Biochemist: The site on this Acetivibrio thermocellus serine protease mixes exposed hydrocarbon with amides, hydroxyls and charges. How does a minibinder cover the greasy parts while satisfying the polar ones?

Target: MSVKIGDIDGNGEISSIDYAILKSHLINSNLTFKQLAAADVDGNGYVNSIDLAILQMYLLGKGGTSDIGKNRIYTYGDIDNNGIVDENDYILICNHINGTGQLSDASLFAADADGNNVIDQTDRILIEKYITGRITHLPVGNQLEHHHHHHH

Starting binder: SFEELRAELEKIDGLREKDPAKFRRAVTKIMRRYGISDRNIELALVAYETWTFEEWIKLVREILARQ

A model of the two together, with the target as the first chain:
Amino acid sequence: MSVKIGDIDGNGEISSIDYAILKSHLINSNLTFKQLAAADVDGNGYVNSIDLAILQMYLLGKGGTSDIGKNRIYTYGDIDNNGIVDENDYILICNHINGTGQLSDASLFAADADGNNVIDQTDRILIEKYITGRITHLPVGNQLEHHHHHHH
Amino acid sequence: SFEELRAELEKIDGLREKDPAKFRRAVTKIMRRYGISDRNIELALVAYETWTFEEWIKLVREILARQ
């Protein structure tokens, strides 16, 4: 899944609207997981005043910009973004759910294994099933196939 | 420490309107002493023009914590 860096409202452009949305988020904490991923413009996993300052510099046309406008790739279940969905990702989501650790802002998008913008036991179970080979695809719940008839 | 950095920046905040060029040079000199990179100093200098001091000092805190 792909996110355009800095395109917080998802319209394909990076504008003063994205700046206003990010500034509101720093006060109200109101972005979705996908929006948090787009707002992490310096790519360190956390959305804070530094990201707002980088976006401001970009909009002012003052070079030395980061990766704003480029696409960043996320993989469902790959919470530590190492290219593999494995036991480390399972530990990260378990720690988040039980309160002993906190996922970074940018990792919430990948941790949302059923795509409902909530991190809970359903996501943990889906990641576990994927790691153990019981399911082969994330996200789950996007299945539109009807049952195929068999015969003898 | 951040508290020392804040105190130094607060002392010169009155320069931002009166002599912006002197303010920018003073901020640069102060922030370099705290090991802040020239890239991050540039971010701070862009933000101060439109941000309140409280918003701006929060940015400085976050920059220093990342160093």

Structural biologist: It approaches with its third and fourth helices and the loop between them. All the structures and binding effects we discuss are computed, not measured.

Biochemist: The first trial changes the binder's Glu42 to Ile and Leu59 to Asn. Glu42 rests against the target's Met57, and Leu59 against Ser49, Ile50 and Ala53.

Structural biologist: The pair is predicted to destabilize the complex greatly, so the starting design remains the parent. No reliable binding mode emerges. An amide probably suits Leu59's largely nonpolar surroundings poorly, though either substitution could contribute.

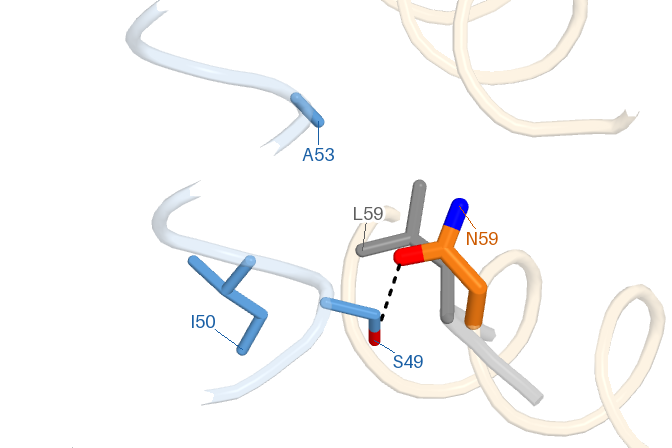
Leu59 to Asn beside Ser49, Ile50 and Ala53, with the old side chain gray, the new orange and target residues blue. The close-ups each come from a single predicted structure, whose polar contacts are dashed; some don't hold up in repeat predictions, and the text doesn't count them.

Biochemist: Next come Tyr48 to Arg and Glu62 to Asp. The binder's Tyr48 has no lasting target contact; Glu62 touches the target's Asn48, Ser49 and Ile50, hydrogen-bonding to Ser49's side chain and backbone.

Structural biologist: These are predicted to stabilize the complex and are carried forward. Asp62 keeps those hydrogen bonds, although it and the binder's Trp51 lose packing against Ser49. A shorter carboxylate may sacrifice less flexibility on binding, but Arg48, still off the interface, could also matter.

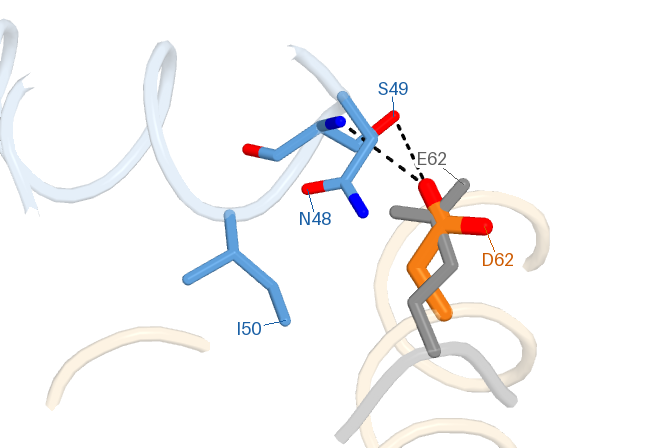
Glu62 to Asp near the target's Asn48, Ser49 and Ile50.

Biochemist: What about Leu43 to Lys with Val46 to Trp? Both touch the target's Met57, and Leu43 also meets Ala53 and Ile54.

Structural biologist: A large destabilization is predicted, and the parent stays. The binder's placement becomes uncertain. Lysine would bring charge onto a hydrophobic patch, and tryptophan may crowd it.

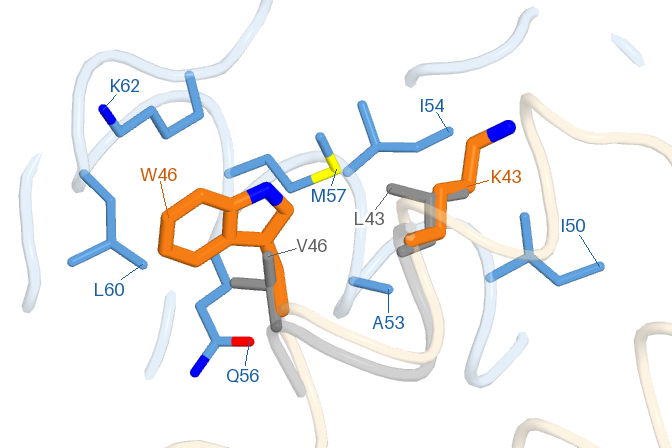
Leu43 to Lys and Val46 to Trp, with the target's Ala53, Ile54 and Met57.

Biochemist: Now Glu10 to Arg, away from the interface, and Arg66 to Gln. Arg66 forms a salt bridge with the target's Asp42 and leans on Ile50.

Structural biologist: This variant is predicted to stabilize the complex and becomes the parent. Gln66 keeps Ile50 and trades the salt bridge for hydrogen bonds to the target's Asn44 and Asn48. An amide both donates and accepts, which plausibly suits these asparagines. Arg10 makes no persistent contact, but its share is unknown.

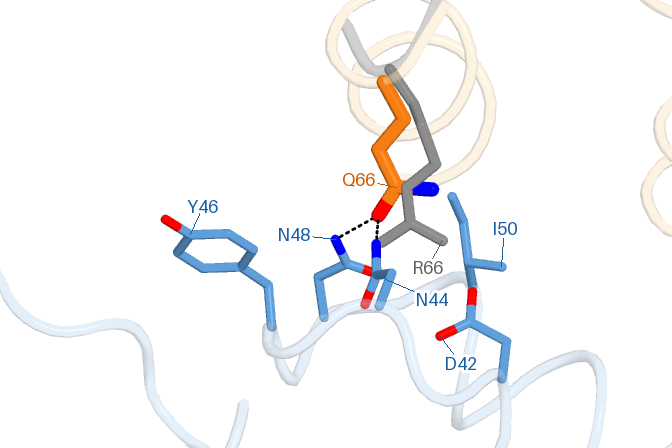
Arg66 to Gln among the target's Asp42, Asn44, Asn48 and Ile50.

Biochemist: Suppose we change Glu55 to Gln and Gln66 to Met. Glu55 pairs with the target's Lys23, while Gln66 has the contacts just described.

Structural biologist: That is predicted to destabilize the complex, so neither is kept. Gln55 only grazes Lys23, Met66 lies against the target's Tyr46 and Ile50 without hydrogen bonding, and the binder's Trp51 loses its bond to Gln56. The new packing apparently cannot repay the polar losses.

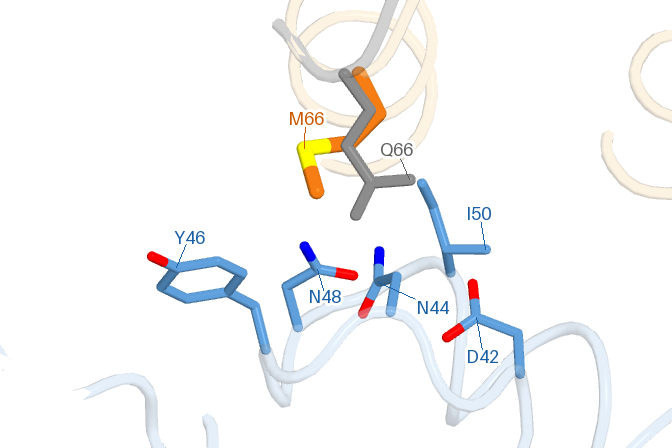
Gln66 to Met near the target's Asn44, Tyr46, Asn48 and Ile50.

Biochemist: Another trial combines Val46 to Glu, Glu49 to Asp, Thr50 to Leu and Ile63 to Leu. In order, the originals touch the target's Met57, pair with its Lys62, hydrogen-bond to its Gln56 and contact its Ile50.

Structural biologist: The set is predicted to destabilize the complex severely and is dropped. Glu46 and Leu63 keep their partners, but Asp49 loses the salt bridge, and Leu50 swaps its hydrogen bond for packing against Gln56, Met57 and Leu60. The binder's Leu43 also loses Met57, and Gln66 its bond to Asn44. The cost may be spread over these losses.

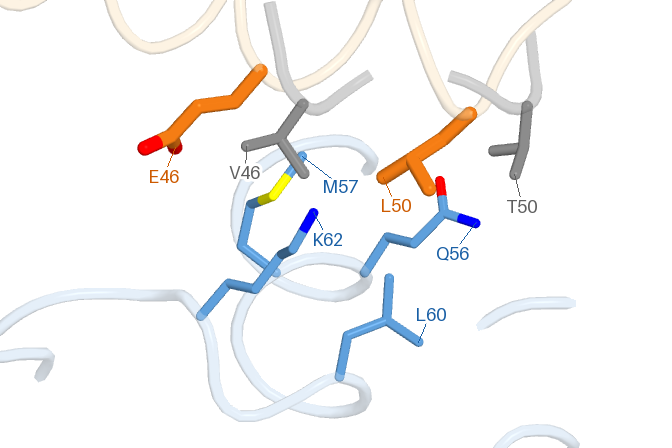
Thr50 to Leu and Val46 to Glu, with the target's Gln56, Met57, Leu60 and Lys62.

Biochemist: And Arg39 to His with Ile63 to Trp? Arg39 brushes the target's Thr65, and Ile63 sits against Ile50.

Structural biologist: The predicted destabilization is large, so the parent stands. His39 makes no lasting contact. Trp63 still meets Ile50, but the binder's Gln66 no longer does, suggesting that the bulky ring displaces its neighbor.

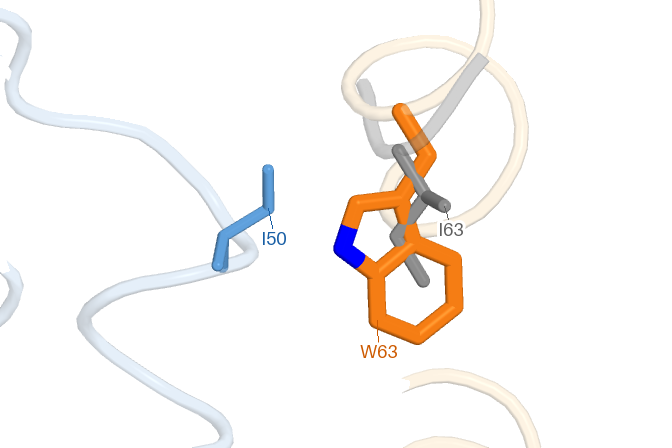
Ile63 to Trp beside the target's Ile50.

Biochemist: Then Leu43 to Ala and Ala47 to Ile. Leu43 covers the target's Ala53, Ile54 and Met57, while Ala47 just reaches Gln56.

Structural biologist: Together they are predicted to destabilize the complex greatly, and both are discarded. Ala43 falls out of contact, while Ile47 meets Ala53, Gln56 and Met57. Bulk added a helical turn away seemingly cannot replace the leucine, and leaves Ile54 uncovered.

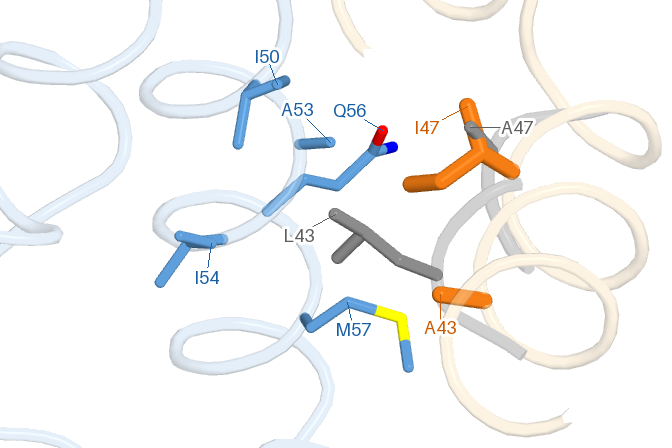
Leu43 to Ala and Ala47 to Ile, facing the target's Ala53, Ile54, Gln56 and Met57.

Biochemist: How about Glu55 to Asp and Leu59 to Arg? That involves the salt bridge to the target's Lys23 and the packing around its Ser49, Ile50 and Ala53.

Structural biologist: The complex is predicted to be far less stable, and we keep the parent. No dependable arrangement appears. Aspartate may fall short of Lys23, and arginine would put charge where leucine shields hydrocarbon.

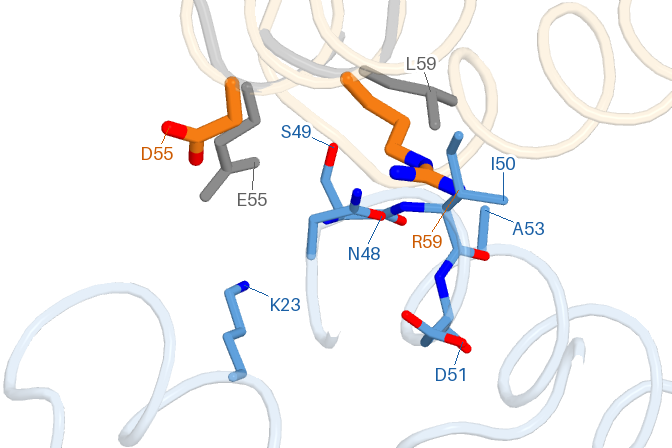
Leu59 to Arg and Glu55 to Asp overlaid on the parent's pose, near the target's Lys23, Ser49, Ile50 and Ala53.

Biochemist: Consider Asp62 to Asn with Gln66 to Thr. Both touch the target's Ile50 and Asn48; Asp62 hydrogen-bonds to Ser49, and Gln66 to Asn44 and Asn48.

Structural biologist: They are predicted to destabilize the complex and are not retained. Asn62 keeps its packing and the bond to Ser49's side chain, but loses the backbone bond, perhaps because an amide is a weaker acceptor than a carboxylate. Thr66 only skims Ile50 and seems too short for the asparagines.

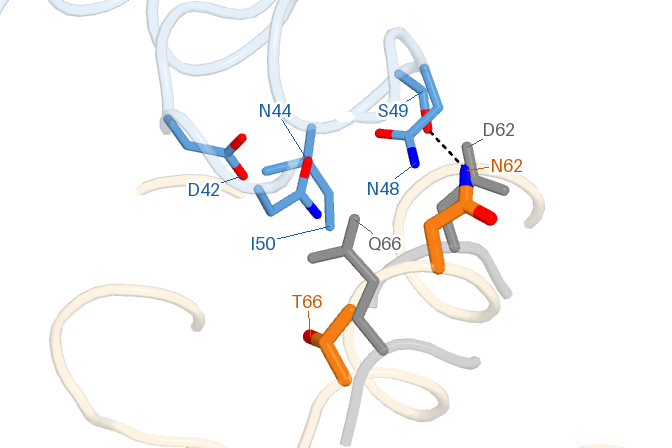
Asp62 to Asn and Gln66 to Thr, with the target's Asn44, Asn48, Ser49 and Ile50.

Biochemist: Now Thr50 to Asn with Gln66 to Met. Thr50 hydrogen-bonds to the target's Gln56, and Gln66 to its Asn44 and Asn48.

Structural biologist: Predicted stability falls, leaving the parent in place. Asn50 makes only glancing contact with Gln56 and Leu60, so polarity alone appears insufficient there. Met66 again finds the target's Tyr46 and Ile50 but offers no comparable hydrogen bonding.

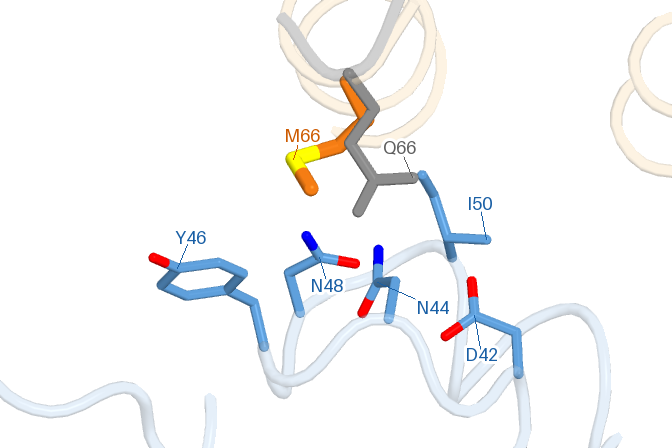
Gln66 to Met alongside the target's Asn44, Tyr46, Asn48 and Ile50.

Biochemist: What of Asp62 to Glu and Ile63 to Tyr? Both contact the target's Ile50, and Asp62 also engages Asn48 and Ser49.

Structural biologist: These are predicted to destabilize the complex sharply and are set aside. Both still touch Ile50, but Glu62 makes no bond to Ser49. The binder's Trp51 loses packing against Gln56, and Gln66 its bond to Asn44. Glutamate bonded to Ser49 in the starting design, so I suspect the tyrosine shifts the helix.

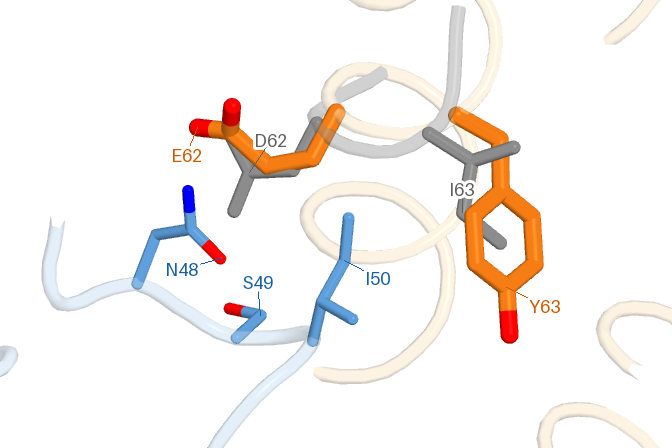
Asp62 to Glu and Ile63 to Tyr near the target's Asn48, Ser49 and Ile50.

Biochemist: Take Glu42 to Leu, Glu55 to His, Leu59 to Ala and Ile63 to Tyr. Glu42 grazes the target's Met57, Glu55 pairs with Lys23, and the other two flank Ile50.

Structural biologist: Predicted stability drops steeply, so none survives. The binder finds no convincing placement. Removing a charge pair while shrinking one neighbor of Ile50 and enlarging another probably spoils the fit, but the effects cannot be separated.

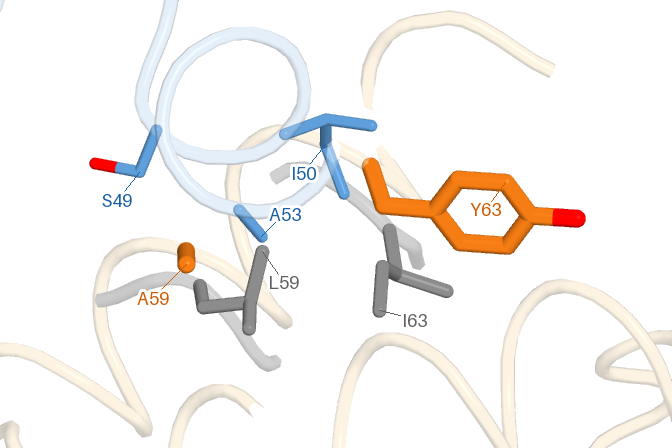
Leu59 to Ala and Ile63 to Tyr by the target's Ser49, Ile50 and Ala53.

Biochemist: And Leu43 to Gln with Leu59 to Tyr? These leucines meet the target's Ala53, with Leu43 extending to Ile54 and Met57, and Leu59 to Ser49 and Ile50.

Structural biologist: That is predicted to destabilize the complex greatly, and the parent stays. The binding geometry is unresolved. Glutamine may be too polar and tyrosine too large. Every replacement at position 59 so far leaves the placement uncertain, although none comes alone.

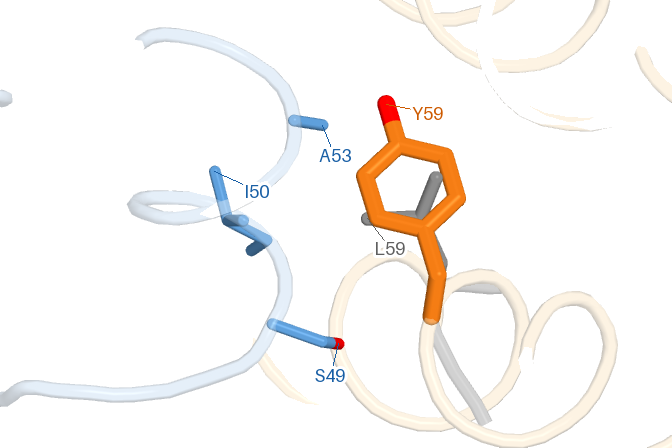
Leu59 to Tyr against the target's Ser49, Ile50 and Ala53.

Biochemist: Next, Glu49 to Phe and Asp62 to Asn. Glu49 pairs with the target's Lys62, and the binder's Asp62 hydrogen-bonds to Ser49.

Structural biologist: The pair is predicted to destabilize the complex and is dropped. Phe49 finds no lasting partner, Asn62 again misses Ser49's backbone, and the binder's Trp51 loses packing against Gln56. Both carboxylates may be doing useful work.

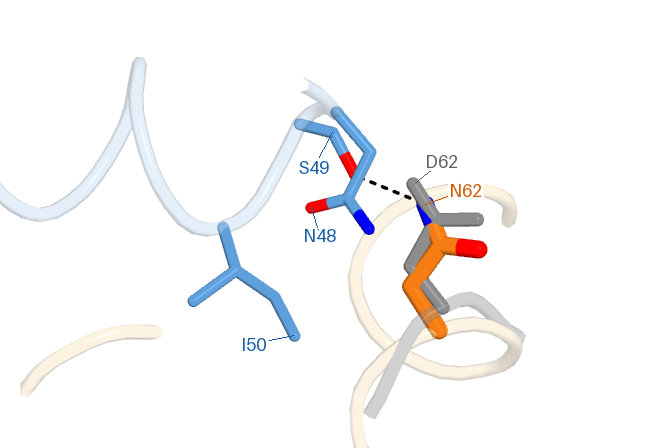
Asp62 to Asn beside the target's Asn48, Ser49 and Ile50.

Biochemist: What about Gly14 to Asn, Leu15 to Glu, Asp19 to Asn and Ala21 to Glu? These lie in the binder's first two helices and their connecting loop, without persistent target contacts.

Structural biologist: They are predicted to stabilize the complex, giving a new parent. All remain off the interface, though the binder's Glu42 now settles against Met57. The contacts don't really explain the gain; an effect on the binder's own fold is possible.

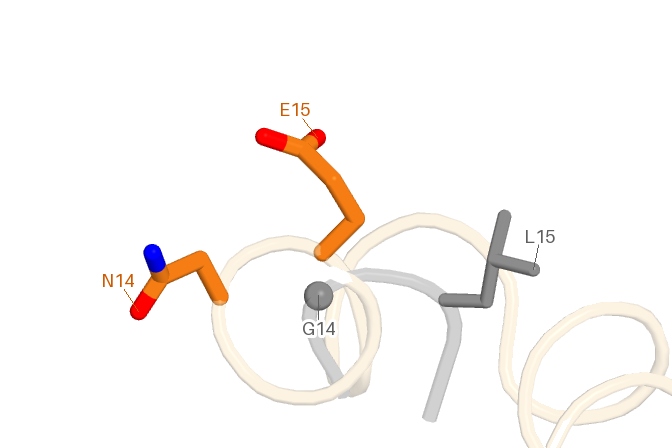
Gly14 to Asn and Leu15 to Glu, with no target residue close enough to draw.

Biochemist: Then Leu43 to Val, Leu59 to Arg, Asp62 to Phe and Gln66 to Arg. The leucines cover the target's surface around Ala53, while Asp62 hydrogen-bonds to Ser49 and Gln66 to Asn44.

Structural biologist: A large destabilization is predicted, so the parent is retained. No trustworthy pose remains, plausibly because hydrophobic packing and hydrogen bonding are disturbed together.

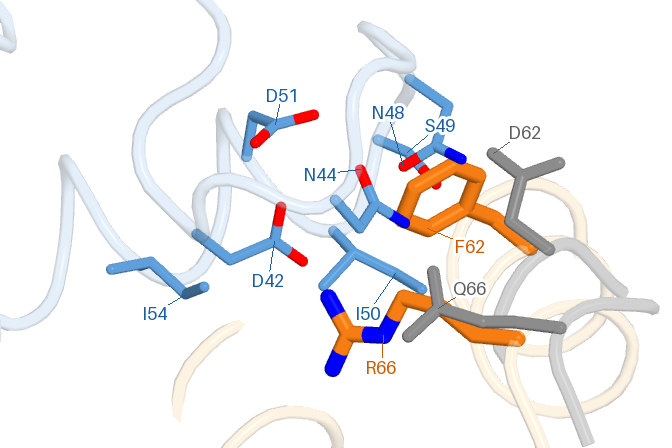
Gln66 to Arg and Asp62 to Phe overlaid on the parent's pose, near the target's Asp42, Asn44, Asn48, Ser49 and Ile50.

Biochemist: Which design comes out best overall?

Structural biologist: That last parent, carrying Arg10, Asn14, Glu15, Asn19, Glu21, Arg48, Asp62 and Gln66. It is predicted to form a far more stable complex than the start, with a confidently modelled interface.

Final binder: SFEELRAELRKIDNEREKNPEKFRRAVTKIMRRYGISDRNIELALVARETWTFEEWIKLVRDILAQQ

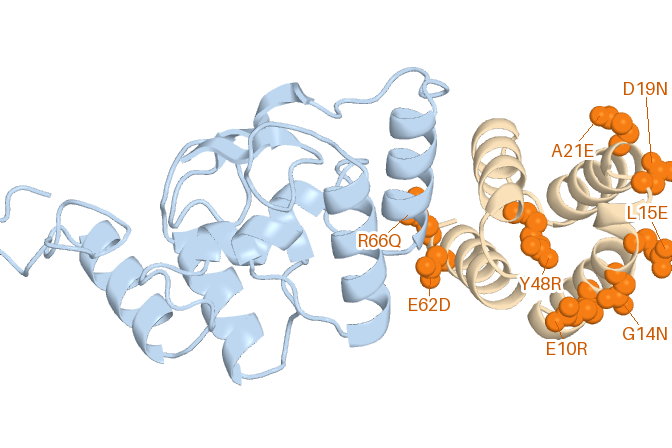
The final complex, with the target pale blue, the binder pale orange and side chains that differ from the start as orange spheres.

Biochemist: So what does this target want?

Structural biologist: The predictions favor medium-sized aliphatic side chains at the center: binder Leu43, Val46, Leu59 and Ile63 over the target's Ile50, Ala53, Ile54 and Met57. Around them, they favor well-placed polar groups: the binder's Thr50 hydroxyl for Gln56, its Glu55 carboxylate for Lys23, its Asp62 carboxylate for Ser49 and its Gln66 amide for Asn44. Binder Trp51, never substituted, hydrogen-bonds to Tyr19 and Gln56. They disfavor shrinking the leucines or making them polar, aromatic rings at 59 or 63, and trading peripheral hydrogen bonds or salt bridges for hydrophobic bulk. Since substitutions always come in groups, each individual preference remains an inference.